Interviewer: Our target is a Suppressor of fused-like domain-containing protein from Pseudomonadota. What surface does the binder cover?

The target sequence is: MFQATYEARDAFYKTLGDVDSDVIAPLINPAFMGGPSWPNLRQAWKVIRRPESIIIVSDGLCDPFEDEKIPLGFRVEVCAEMVGTIENISGSWLFDLVHQVSQNVAYHGGFDQLIERYETVSTILPIPEAPSLFRNEQDEVGLVIGFPAKTIPKGFDTPFGFVKLLVVTLLHPKELAFIESGEEMEILRNQLVEKLQKTKTAHLCVTDRVSVIE

The starting binder, a 73-residue minibinder, is: MSEELRRILENLREIYERFKDRMTEEQREEFEELYEELEEFAEEAGEGFKDDRRFKRIMAKFFALLRKVEGNQ

The two are predicted to dock like this:
Amino acid sequence: MFQATYEARDAFYKTLGDVDSDVIAPLINPAFMGGPSWPNLRQAWKVIRRPESIIIVSDGLCDPFEDEKIPLGFRVEVCAEMVGTIENISGSWLFDLVHQVSQNVAYHGGFDQLIERYETVSTILPIPEAPSLFRNEQDEVGLVIGFPAKTIPKGFDTPFGFVKLLVVTLLHPKELAFIESGEEMEILRNQLVEKLQKTKTAHLCVTDRVSVIE
Amino acid sequence: MSEELRRILENLREIYERFKDRMTEEQREEFEELYEELEEFAEEAGEGFKDDRRFKRIMAKFFALLRKVEGNQ
Repeated sequence: MFQATYEARDAFYKTLGDVDSDVIAPLINPAFMGGPSWPNLRQAWKVIRRPESIIIVSDGLCDPFEDEKIPLGFRVEVCAEMVGTIENISGSWLFDLVHQVSQNVAYHGGFDQLIERYETVSTILPIPEAPSLFRNEQDEVGLVIGFPAKTIPKGFDTPFGFVKLLVVTLLHPKELAFIESGEEMEILRNQLVEKLQKTKTAHLCVTDRVSVIE
Repeated sequence: MSEELRRILENLREIYERFKDRMTEEQREEFEELYEELEEFAEEAGEGFKDDRRFKRIMAKFFALLRKVEGNQ
């Protein structure tokens, strides 16, 4: 079941662009620093290159649990896409973003169900090297998980079921504050996502994007 | 101080000893500053330390630093 999951995931990633032959894996197991375990106890990410952009994507959140006894893992993988190129991928803020979202998926365990219910999720994460326009005074950024990207399918089939690919994008402080401005955060988030989808960049993480909220 | 926080601090010292020769002088200084900040946090912390905003910020900086050290080939 691990091999069949790997083959289905790899085939899907190859449809998104040119997949680098090397995976990114941590030299230091995050569990030593209180981090969560993934289904396969190994954590990995892949780089997918497009003509004008780069995608960083998790490569193991949907692996089988318990030595191939429980399929689909967390039933998701997560990614983010940025315009341009990155010289040092593993040291980049884009990798830090995808890495931390991956750890949040593993720590909480229920993102598949949250996305099924709400379509998107928003949160705050400490990303100390994120673009300054997106950071607060504590080096935190707001973000949306599960953003409906036009050029990235919502997931892929395996022999054991469907796996969601959750696209992550950054929010300006004003955009996060808009979502948090009322009791109906799901509705406000959906309104924000619709506005973002009308922009030139849509899901793309760009350093100079202006807020869609005044 | 919780036993898990003690173990994290011990593991970070082992990581420093393993990787210090791959660090620049600035990276060693940053590691030491973060370690002292984590020690100070640990003296005040309770059992819910993983949800604490200060802890999350300190650890995010450690992870970012160590990823850069990995790239110092």

Designer: The site is mostly helices and loops. One stretch of the target supplies the nonpolar L27, I28, F32 and M33, followed by G34. A helical region carries D96, H99, Q100 and Y107, and strands and loops contribute P126, P128 and the acidic E129 and E140. Structures and outcomes alike come from computed predictions of the interface, not from measurement.

Interviewer: We compare each mutant with the parent sequence, the best design so far. What does A60L do in the binder's third helix?

Designer: It is a poorer predicted binder. Leucine adds nonpolar bulk, but neither the starting design nor this mutant has a reliable placement on the target, so contacts cannot explain the loss.

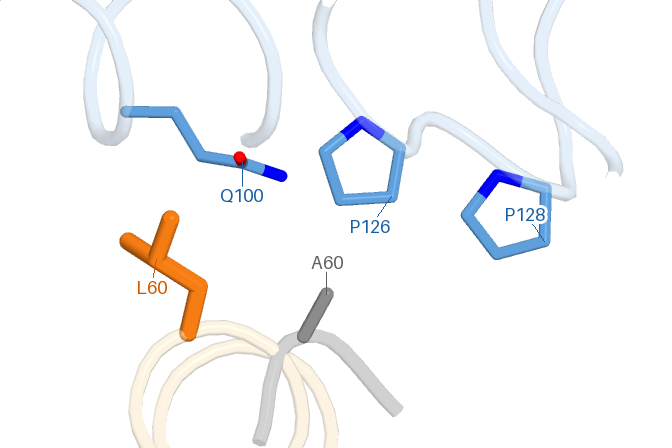
Binder substitution A60L, with the old side chain in gray, the new one in orange, and target residues Q100, P126 and P128 in blue. These views use one predicted model apiece and draw its polar contacts as dashes; the discussion ignores those that don't recur across predictions.

Interviewer: What about R57D/E70K, in the same helix?

Designer: The pair scores below the parent sequence. Each substitution reverses a charge, but the binding mode remains uncertain and their effects cannot be separated.

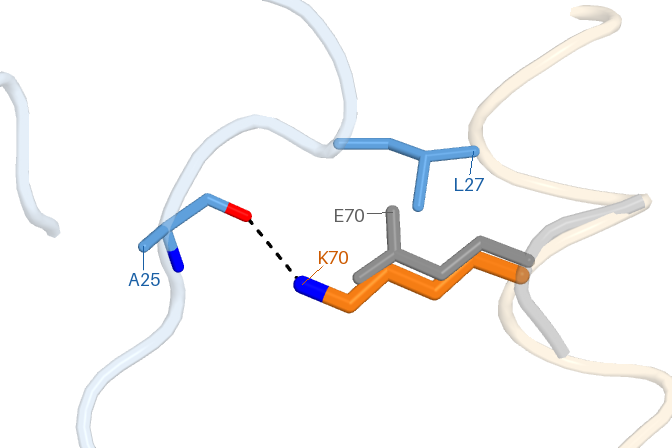
E70K with target residues A25 and L27.

Interviewer: And M59I, also in that helix?

Designer: Predicted binding is essentially unchanged. A flexible nonpolar side chain becomes a stiffer, branched one, and the binder still finds no definite position. We keep methionine.

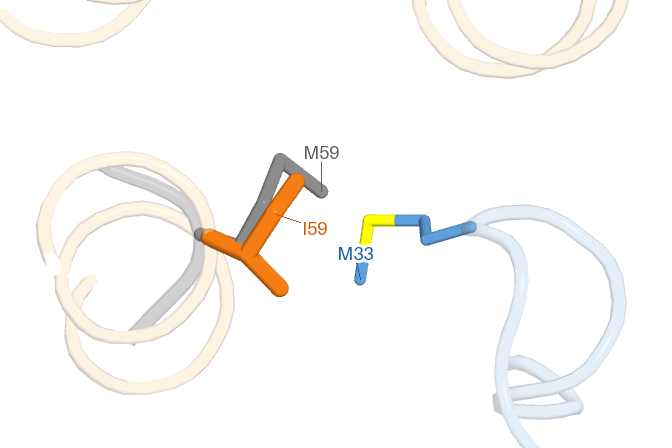
M59I with target residue M33.

Interviewer: What happens with E70G?

Designer: It scores about level with the parent sequence, so E70 stays. Glycine removes both side chain and charge, though with the complex so poorly defined, that says little about the position.

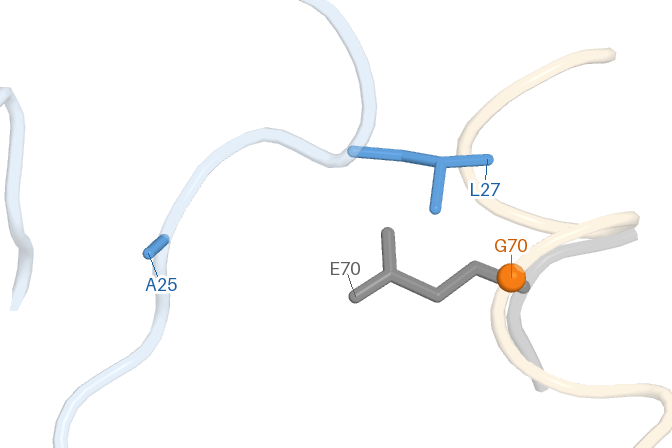
E70G with target residues A25 and L27.

Interviewer: How does R53Q/E70R compare?

Designer: This mutant is predicted to bind more weakly. It removes a positive charge early in the third helix and puts one in place of an acid near the end. Again there is no trustworthy arrangement to interpret, and either substitution could be responsible.

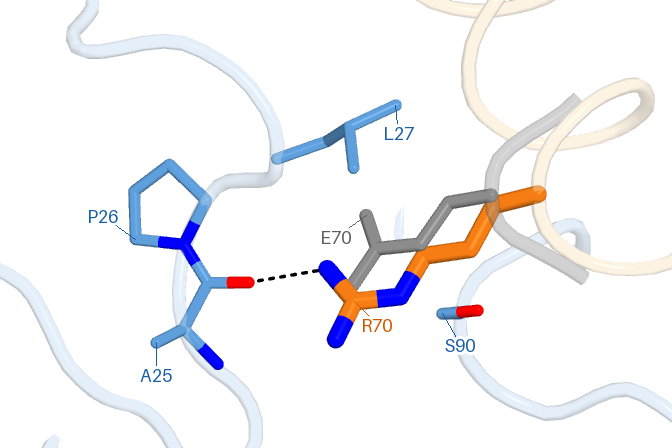
E70R with target residues A25, P26, L27 and S90.

Interviewer: What does F63Q do?

Designer: It is a better predicted binder and becomes the parent sequence. A well-defined complex now appears, with Q63, in the third helix, resting against the target's M33. Glutamine is slimmer and more polar than phenylalanine, so the ring may have been hard to accommodate here. That is an inference, since there are no reliable earlier contacts to compare.

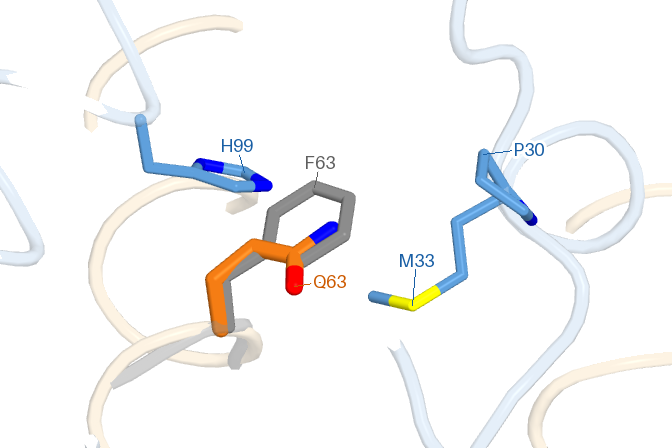
F63Q with target residues P30, M33 and H99.

Interviewer: And Q63E at that same position?

Designer: That is computed to be unfavorable. Glutamate keeps the contact with M33 and even adds a hydrogen bond to the target's H99. The two side chains have nearly the same shape, so charge is the likely problem: shedding water from a carboxylate beside a methionine may cost more than the bond returns. Q63 stays.

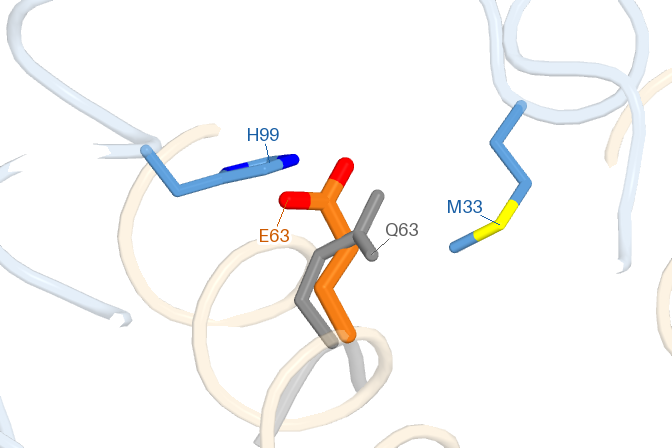
Q63E with target residues M33 and H99.

Interviewer: What comes of A60S?

Designer: It scores far below the parent sequence. The binder's A60 sits against the target's P126, and with serine there the complex is no longer well defined. A methyl group suits proline's nonpolar ring, whereas a hydroxyl is probably costly to bury against it.

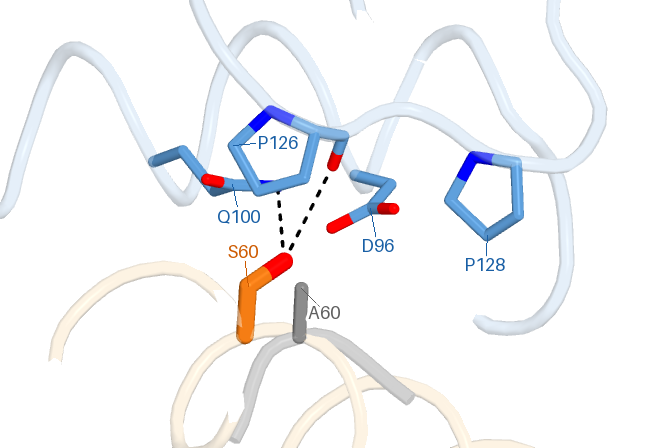
A60S with target residues D96, Q100, P126 and P128.

Interviewer: How about K50I, in the loop before the third helix?

Designer: It is predicted to diminish binding sharply. K50 hydrogen bonds to the backbone of the target's G34 and lies against G34 and Y107. With isoleucine, the binder loses its settled placement. Lysine offers a long hydrocarbon stem with a hydrogen bond donor at the tip, and isoleucine has neither the reach nor the donor, which plausibly explains the drop.

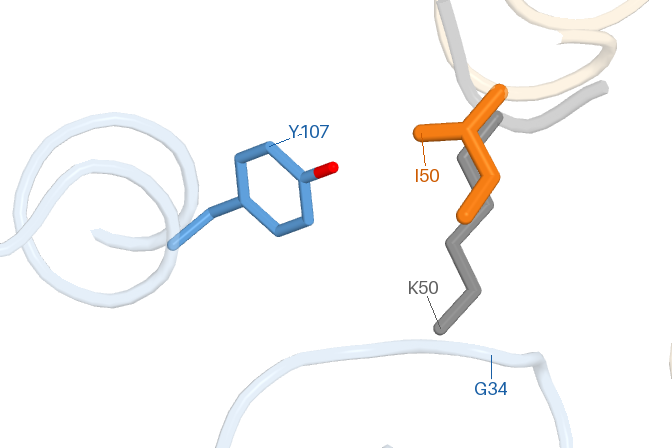
K50I with target residues G34 and Y107.

Interviewer: What is the effect of A64L, back in the third helix?

Designer: This mutant is predicted to bind much more tightly. Alanine only grazes the target's P128, while leucine packs against both P128 and E129. Elsewhere, the binder's K56 gains contact with P126. The longer nonpolar side chain appears to fill space that alanine leaves open and help seat the helix. The parent sequence now carries F63Q/A64L.

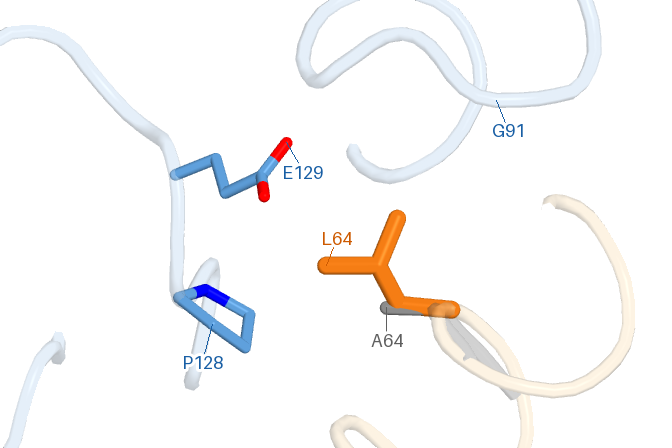
A64L with target residues G91, P128 and E129.

Interviewer: And the loop substitution D51E?

Designer: It makes no real difference to predicted binding. Aspartate brushes the target's Y107 and H108, and glutamate, one carbon longer with the same charge, lies more fully against Y107. That closer contact brings no evident benefit, so D51 remains.

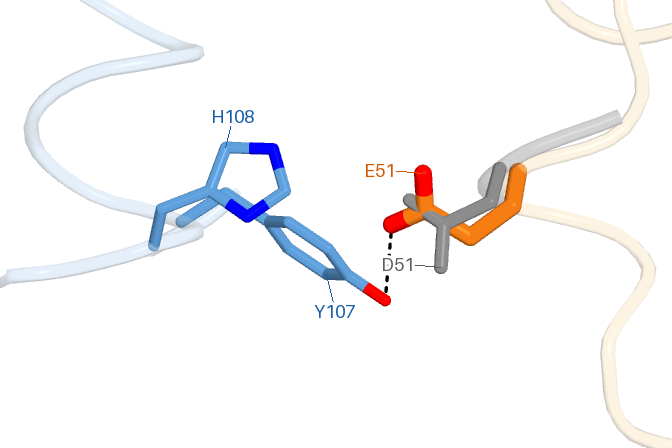
D51E with target residues Y107 and H108.

Interviewer: What does A60S do with L64 present?

Designer: It is again a much poorer predicted binder. This time the complex stays defined. In place of alanine's packing on P126, serine hydrogen bonds to the target's D96, Q100 and P126 backbone, and touches P128. Meanwhile, the binder's L64 loses P128. Its R67 gives up a salt bridge with D96 and a hydrogen bond to the S90 backbone, bonding to the backbone of the target's A25 instead. Satisfying the hydroxyl seems to disrupt more valuable interactions along the helix, so we keep alanine.

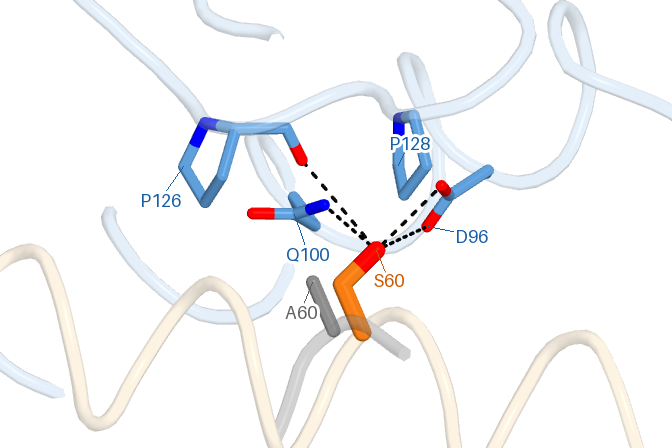
A60S with target residues D96, Q100, P126 and P128.

Interviewer: How does F55Y/F62L fare, with both positions in the third helix?

Designer: It scores above the parent sequence, and both substitutions are carried forward. F55 has no consistent contact with the target, and tyrosine just reaches M33. At position 62, phenylalanine packs against M33, while leucine makes only glancing contact. These changes do not explain the gain, and neither substitution can be credited alone.

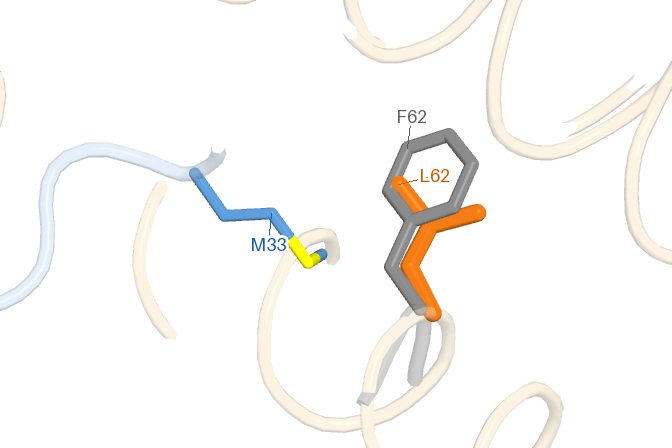
F62L with target residue M33.

Interviewer: What about K50E/R53H?

Designer: The combination is computed to be strongly unfavorable. Glutamate at 50 loses lysine's hydrogen bond and packing with G34 and hardly meets Y107. At 53, arginine's salt bridge to the target's E140 becomes a hydrogen bond from histidine, which is shorter and usually neutral. The result fits K50I, which also removes the lysine donor, but either substitution could contribute here. K50 and R53 stay.

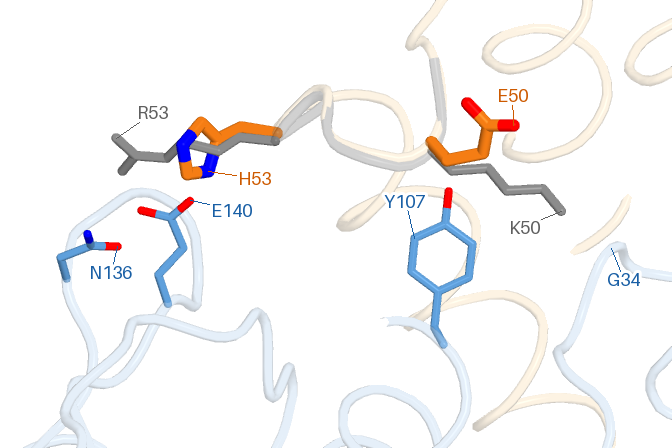
K50E and R53H with target residues G34, Y107, N136 and E140.

Interviewer: And A60I?

Designer: It is predicted to bind far more weakly. Isoleucine meets the target's Q100 instead of P126, and the binder shifts. Its K56 comes away from P126, and both K61 and L64 leave P128. The branched side chain probably wedges the helix off these prolines. Taken with leucine and serine, this suggests that position 60 needs to be both small and nonpolar.

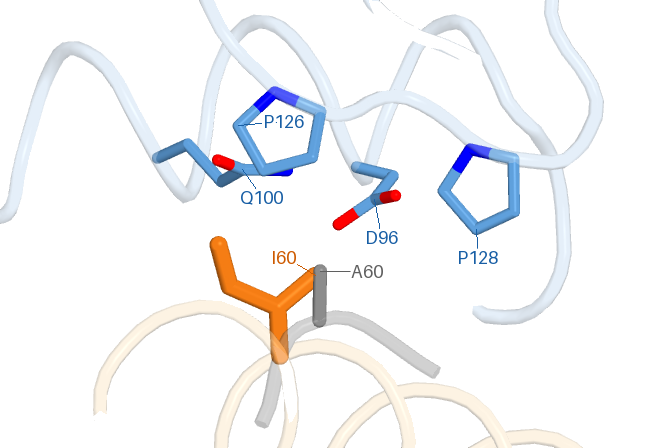
A60I with target residues D96, Q100, P126 and P128.

Interviewer: What happens with I15L/L62W?

Designer: It scores below the parent sequence and is not kept. In the first helix, I15 packs against the target's I28 and M33, and leucine retains both while adding F32. Tryptophan at 62, despite its size, only skims M33, as leucine does. The binder's E14 gains contact with F32, and its R57 gains packing and a salt bridge with E140. However, F19 loses I28, and Q63 and L66 lose M33. The lost packing may outweigh the additions, though we cannot tell which substitution causes it.

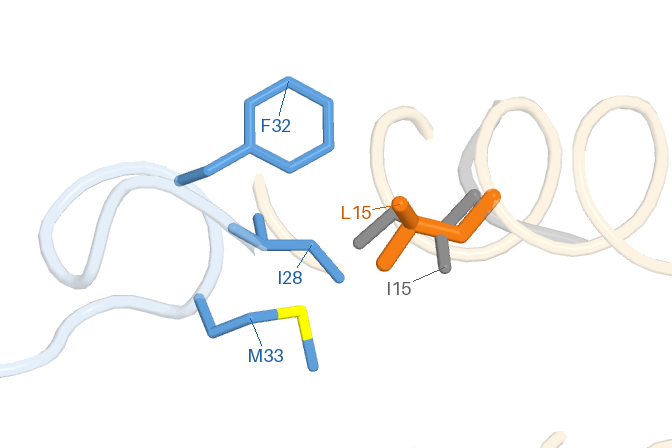
I15L with target residues I28, F32 and M33.

Interviewer: Which design comes out best overall?

Designer: The one carrying F55Y/F62L/F63Q/A64L. It is a far better predicted binder than the starting design, and its modelled interface is well defined.

Its sequence is: MSEELRRILENLREIYERFKDRMTEEQREEFEELYEELEEFAEEAGEGFKDDRRYKRIMAKLQLLLRKVEGNQ

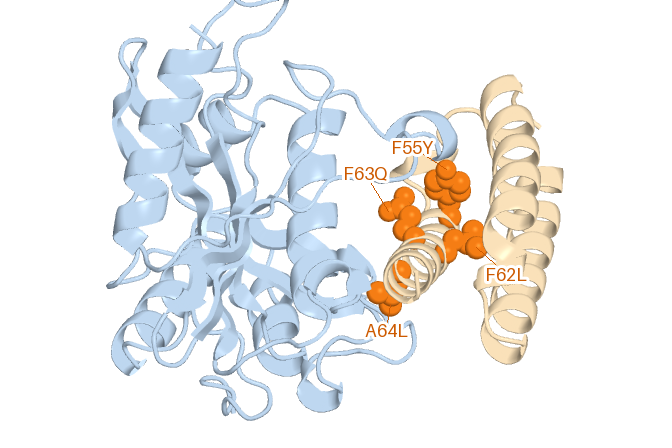
The whole final complex, with the target in pale blue, the binder in pale orange and the side chains that differ from the start as orange spheres.

Interviewer: So what does this target want from a binder?

Designer: The predictions favor a largely nonpolar enclosure for the target's M33, formed by binder residues I8, L12, I15, M59, Q63 and L66. Beside it, the binder's I15 and F19 cover I28, and its N11 hydrogen bonds to the F32 backbone. Much of this is inferred from the modelled structure alone, but at 63, neutral glutamine outscores both phenylalanine and glutamate.

Against the target's P126 and P128, they favor small, nonpolar alanine at binder position 60 and the larger leucine at 64, with K56, R57 and K61 packing alongside. They also favor lysine at 50, reaching the target's G34 backbone and Y107. The binder's R53, R67 and K68 pair with the target's E140, D96 and E129, respectively, although none of those salt bridges is tested in isolation.

The substitutions to avoid, by these predictions, are bulk or a hydroxyl at 60, an aromatic ring or negative charge at 63, and loss of the lysine at 50. Nor is a new hydrogen bond enough to boost predicted binding, especially when it comes at the expense of contacts elsewhere along the helix.